# Editing a nanobody against a DUF3775 domain-containing protein from Rhodobacterales

Target: MLDISLAKIVRVIALAREYGSDGVSTRRYISELNEDEQSSLVALMWVGRGSYAPDDIEEARRLAVAEHTAPTETYLGGEPQLADMLEDGLDAMEINVADAEDHLRERP

Starting nanobody (numbered sequentially along the chain): EVQLQASGGGLVQAGGSLRLSCAASRSLFSKYPVGWYRQAPGKQRELVASISSDGRTYYPDSVKGRFAISRDNAENTVYLQMNSLKPEDTAVYYCNTMVPYRPDFWGQGTQVTVSS

A model of the two together, with the target as the first chain:
């Protein structure tokens, strides 16, 4: 179970795509999330990169809490594919993204 | 730093098999997930197999049923058995262990080339 809102996940994705995973704005936003939100973000990225199956999201989140030995924004910022991994994690978890995407359903 | 070395690549005919090995300098494989990844020219690196610390495995649909990951903790080695190989499996293959909160280190990888 993820302890972070979809809106905050989407915000991190947007920042990473615009400024890079290690961009100042991206790192600052991640650093200001609380520990439960940060560990959820890390677990989602691990699912997205294939290190954990979606069904193992709770195990991944527990490991992220237990092994939190470096700043989350530094760790995630070191992943140039962060945005793609977070999106892949959302897809694997079957989490629906905001209504704006629903308006694009009619074209190929 | 933990160093991972993938080996066992080579040239093989379509339909053939190869077994890749991934050796670590330290006994970290029993603690963290290990993944095999591949990267073809001009494409992003993609996962092809992972094994959790407790032995659970995961495969994307593109290789499911053809590839098998296994771990030998006594030898600090992870293997990838690749069967029914296709030309689209041609890539440089990398192994990596996910050490929480540490940057990935990919190394050189091992080239697998599948000819028709």

All structures and outcomes here were computed, and none was confirmed by experiment.

## 1. Methionine in place of Arg102

In the starting design, the first baseline, the binder's Arg102 sat in CDR3 and only grazed target Tyr75. Relative to the baseline, the variant was predicted to bind about the same, and it was not kept. Methionine also just brushed Tyr75, suggesting that the charge here mattered little.

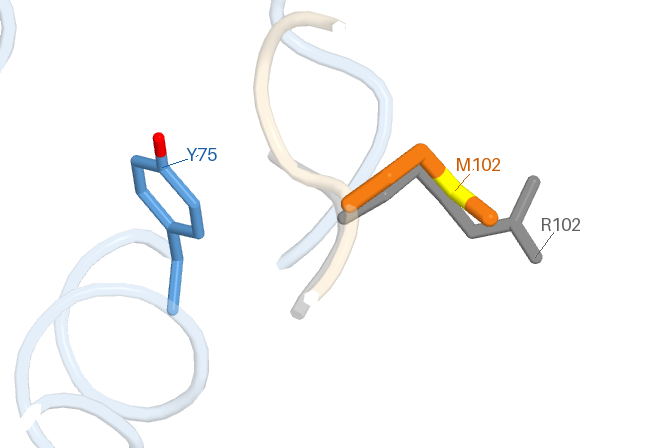
Methionine (orange) in place of Arg102 (gray), with target Tyr75 (blue). Each close-up shows one of several predicted models, with close polar atoms joined by dashes; a bond that most other predictions lack is treated as absent in the text.

## 2. Serine in place of Tyr101

Tyr101 in CDR3 lay against target Val42, Ala64, Glu67, His68, Ala70 and Tyr75, and hydrogen-bonded to the Ala64 backbone. The edit was a large predicted regression and was dropped. The variant could not be placed reliably on the target, probably because serine was too small to fill the ring's space or reach that backbone.

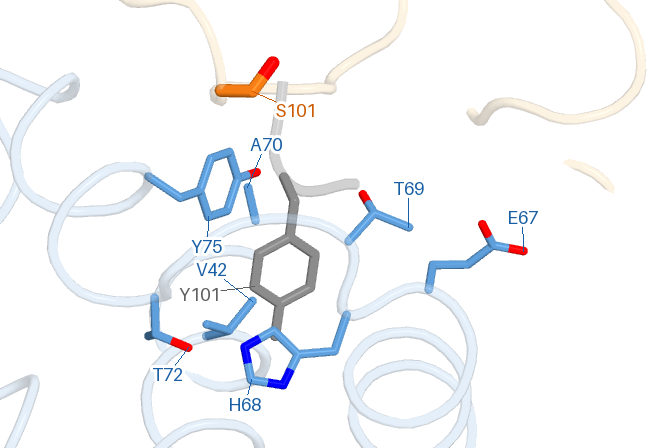
Serine in place of Tyr101, overlaid on the baseline pose, with target Val42, Glu67, His68, Ala70 and Tyr75.

## 3. Lysine in place of Tyr58

Tyr58 in CDR2 had no consistent contact with the target. The computed effect on binding was roughly neutral, and the baseline stood. Lysine found no partner either, although binder Asp54 no longer sat near the like charge of target Glu59.

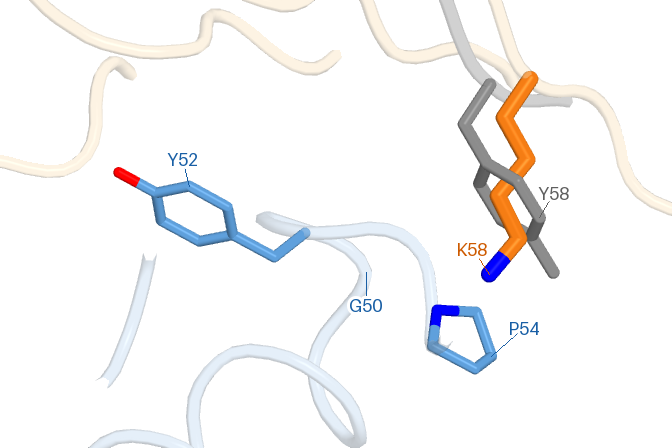
Lysine in place of Tyr58, with target Gly50, Tyr52 and Pro54.

## 4. Phenylalanine in place of Met98

Met98 in CDR3 nestled among target Trp46, Arg49, Ser51 and Tyr52. The variant's affinity was estimated to be lower than the baseline's, so methionine stayed. No dependable binding geometry emerged. A rigid ring may not have fitted where a flexible chain could.

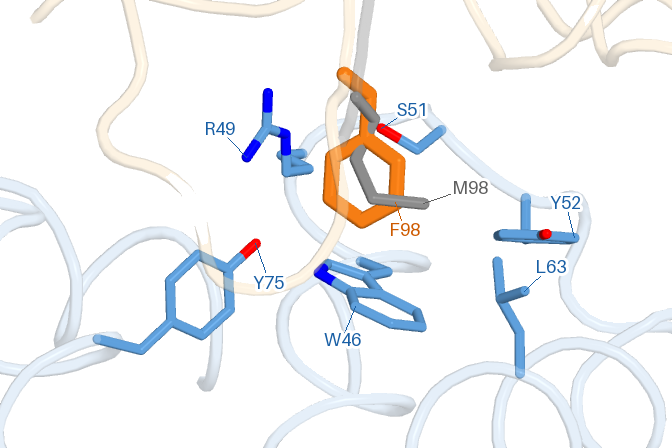
Phenylalanine in place of Met98, with target Trp46, Arg49, Ser51 and Tyr52.

## 5. Glycines in place of Ser53 and Asp54

In CDR2, Ser53 skimmed target Glu59, while Asp54 held a negative charge close to that same acid. The double variant was predicted to bind better than the baseline and replaced it.

The Gly54 backbone now hydrogen-bonded to Glu59. Binder Tyr32 gained a hydrogen bond to target Glu67, and binder Ser52 and Arg56 settled against target Tyr52 and Asp56, respectively. Binder Met98 lost touch with target Ser51 and Tyr52, and binder Asp104 was no longer near target Glu79. Less charge repulsion and a more pliable loop plausibly helped, but neither edit was tested alone.

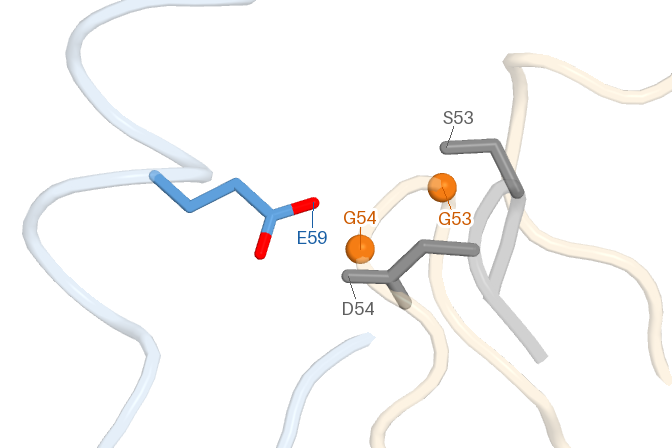
Glycines in place of Ser53 and Asp54, with target Glu59.

## 6. Glutamate in place of Tyr32

Tyr32 in CDR1 rested on target Leu63 and Glu67, hydrogen-bonding to the latter. The edit was modelled as a regression and was discarded. Glutamate made no lasting contact, and despite some gains elsewhere, the losses included binder Lys31's salt bridge to Glu67 and binder Gly54's bond to target Glu59. The new acid was probably repelled by Glu67 and was a poor partner for nonpolar Leu63.

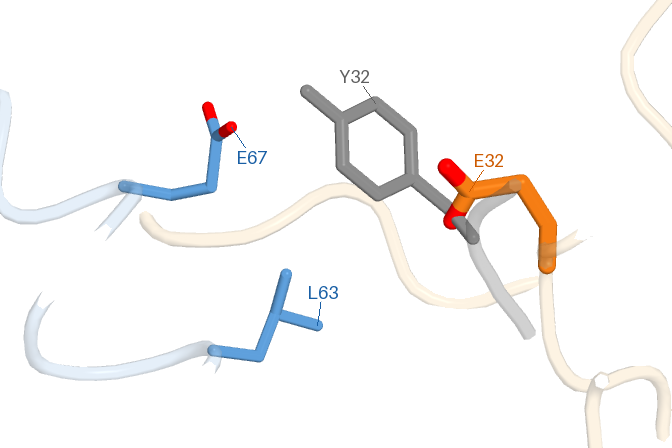
Glutamate in place of Tyr32, with target Leu63 and Glu67.

## 7. Histidine in place of Arg56, glutamate in place of Met98

Arg56 in CDR2 touched target Ala53 and formed a salt bridge with target Asp56, while Met98 in CDR3 leaned on target Trp46 and Arg49. The predicted effect was strongly unfavorable for binding, and neither edit was kept. The binder's placement became uncertain. Burying a charge beside Trp46 may have been costly, but this step could not separate the edits.

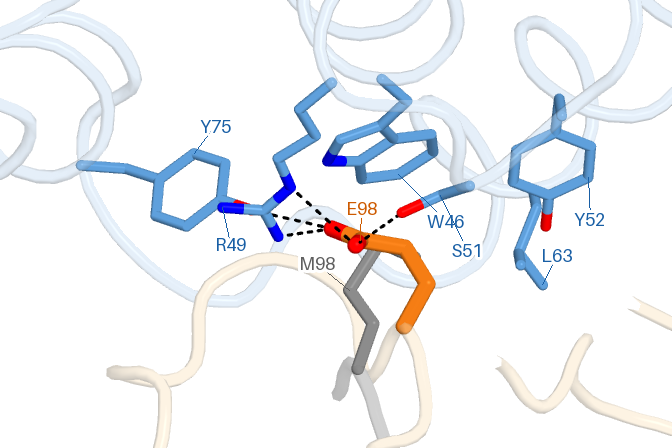
Glutamate in place of Met98, with target Trp46, Arg49, Ser51 and Tyr52.

## 8. Methionine in place of Val34

Val34 in CDR1 made no sustained contact with the target. The variant's affinity was estimated to be higher, and it became the baseline. Methionine did not engage the target either, so the contacts did not explain the gain.

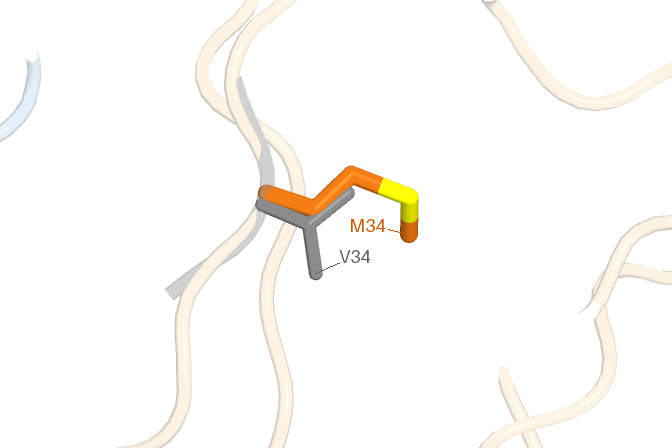
Methionine in place of Val34, with no target residue near enough to draw.

## 9. Tyrosine in place of Asp104

Asp104 in CDR3 formed a salt bridge with target Arg49. Relative to the baseline, the variant was predicted to bind far worse, and it was set aside. Tyrosine lay against Arg49 and hydrogen-bonded to target Ser51, while binder Met98 lost its contact with Arg49. The new contacts apparently could not replace the charge pair.

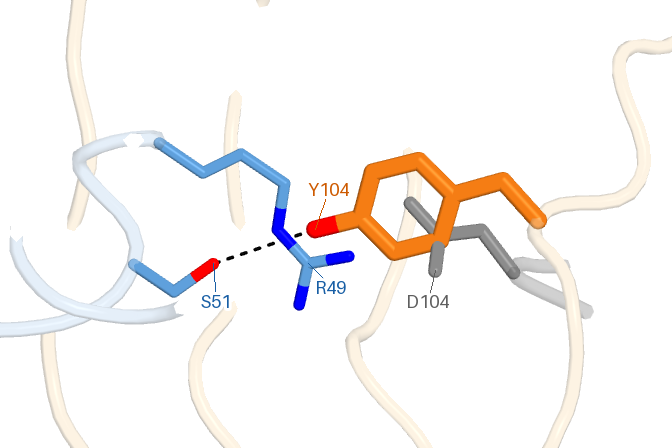
Tyrosine in place of Asp104, with target Arg49 and Ser51.

## 10. Glycine in place of Met98

In the baseline, binder Met98 pressed against target Trp46 and Arg49. The edit was a large computed regression and was not adopted. The variant had no trustworthy pose. Removing the side chain likely left a gap beside Trp46 and may have loosened CDR3.

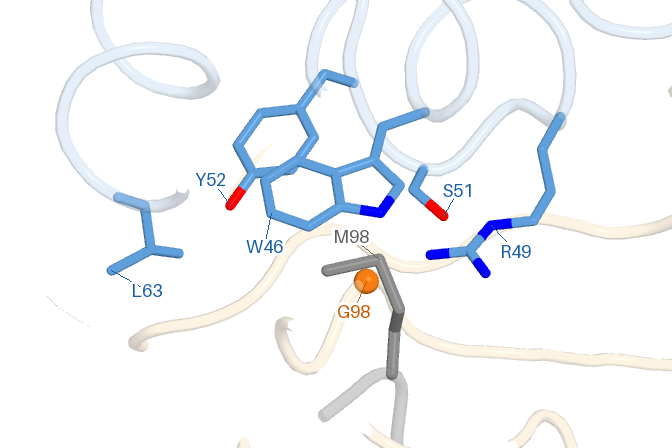
Glycine in place of Met98, with target Trp46, Arg49, Ser51 and Tyr52.

## 11. Alanine in place of Asp104

This step put a small, neutral side chain where binder Asp104 paired with target Arg49. The modelled effect was strongly unfavorable for binding, so aspartate stayed. Alanine held no stable contact, and binder Tyr32 lost its hold on target Leu63 and Glu67. With both a bulky and a small replacement faring badly, the missing negative charge was the likeliest cause.

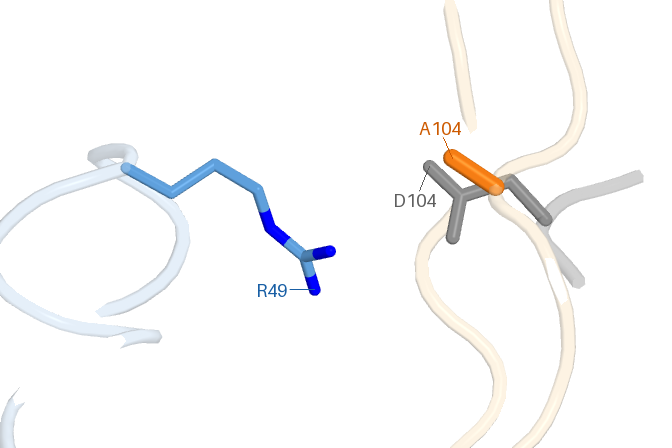
Alanine in place of Asp104, with target Arg49.

## 12. Lysine in place of Pro100

Pro100 in CDR3 was tucked against target Trp46, Leu63 and Glu67. The variant's affinity was estimated to be far below the baseline's, and proline was retained. No reliable complex was predicted. Although Glu67 offered an opposite charge, lysine probably suited the nonpolar Trp46 and Leu63 poorly, and it lacked proline's rigidity.

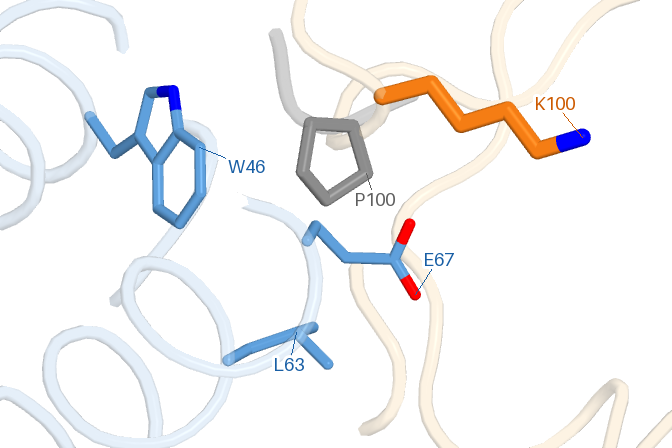
Lysine in place of Pro100, with target Trp46, Leu63 and Glu67.

## 13. Glycine in place of Arg56

Binder Arg56 lay along target Asp56 and formed a salt bridge with it. The variant was predicted to bind far better than the baseline and took its place. Glycine scarcely reached Asp56, but the backbone of binder Gly53 gained a hydrogen bond to target Glu59. Shedding the long side chain may have let CDR2 sit better against Glu59, outweighing the lost salt bridge.

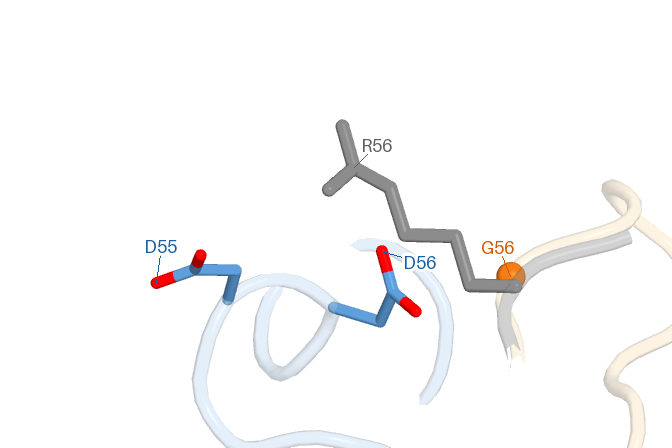
Glycine in place of Arg56, with target Asp55 and Asp56.

## 14. Isoleucine in place of Ser52

Ser52 in CDR2 touched target Tyr52 and hydrogen-bonded to target Glu59. The edit was a predicted regression and was not carried forward. Isoleucine contacted target Tyr52, Asp56 and Glu59, and hydrogen bonds appeared elsewhere, but those from binder positions 52 and 53 to Glu59 disappeared. The carboxylate was probably better served by a small hydroxyl than by a branched hydrocarbon.

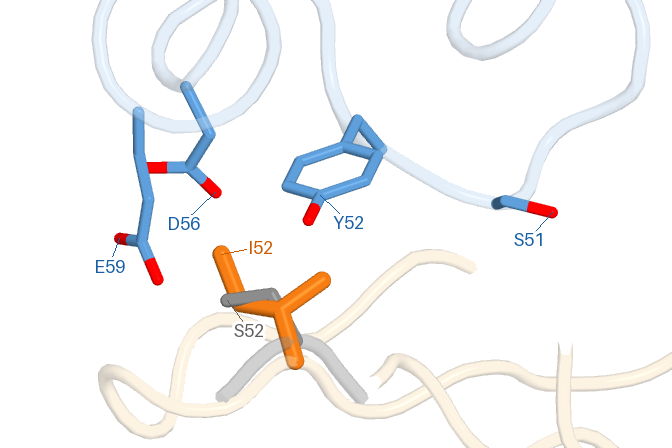
Isoleucine in place of Ser52, with target Ser51, Tyr52, Asp56 and Glu59.

## 15. Histidine in place of Gly54

Gly54 in CDR2 hydrogen-bonded to target Glu59 through its backbone. The computed effect on binding was about neutral, and glycine stayed. Histidine preserved that bond and added contact with Glu59. This suggested that position 54 did not strictly need glycine, and that any drawback of the original aspartate lay in its charge.

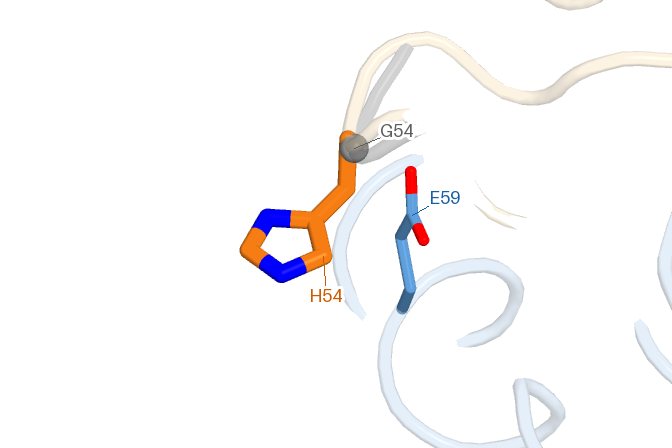
Histidine in place of Gly54, with target Glu59.

## 16. Leucine in place of Met98

Binder Met98 still rested on target Trp46 and Arg49. The variant's affinity was estimated to be close to that of the baseline, which was retained. Leucine kept the same partners, though binder Pro33 lost contact with target Ser51. Unlike phenylalanine, glycine or glutamate, it resembled methionine in both size and nonpolar character, which probably explained why it was tolerated.

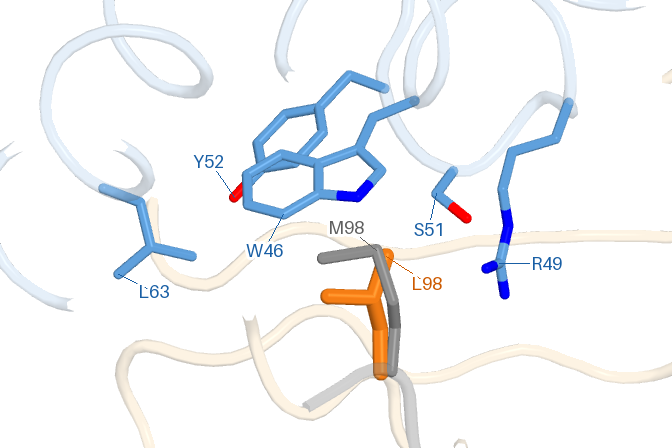
Leucine in place of Met98, with target Trp46, Arg49, Ser51 and Tyr52.

## The best design

The best design carried Met34, Gly53, Gly54 and Gly56, from steps 5, 8 and 13. It was predicted to bind far better than the starting nanobody, with a confidently modelled interface.

Final nanobody: EVQLQASGGGLVQAGGSLRLSCAASRSLFSKYPMGWYRQAPGKQRELVASISGGGGTYYPDSVKGRFAISRDNAENTVYLQMNSLKPEDTAVYYCNTMVPYRPDFWGQGTQVTVSS

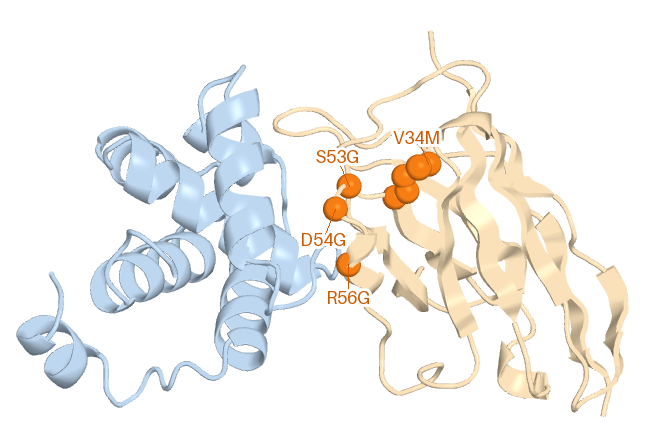
The final complex, with the target in pale blue, the binder in pale orange and the side chains changed from the start as orange spheres.

## What the predictions favored

In CDR3, the predictions favored tyrosine at 101 against the target surface around Val42, Ala64 and Tyr75, proline at 100 against target Trp46 and Leu63, methionine or leucine at 98, and aspartate at 104 to pair with target Arg49. In CDR1, they favored tyrosine at 32 beside target Leu63 and Glu67 and, for unclear reasons, methionine at 34. In CDR2, they favored a loop that offered hydrogen bonds to target Glu59, with serine at 52, glycines at 53 and 56, and glycine or histidine at 54. Binder positions 58 and 102 each tolerated the one replacement tried.

The predictions argued against shrinking the binder's Tyr101, putting lysine at 100, placing phenylalanine or glycine at 98, neutralizing Asp104, or trading the Ser52 hydroxyl for nonpolar bulk. They also disfavored an acid facing target Glu67, and probably one facing Glu59.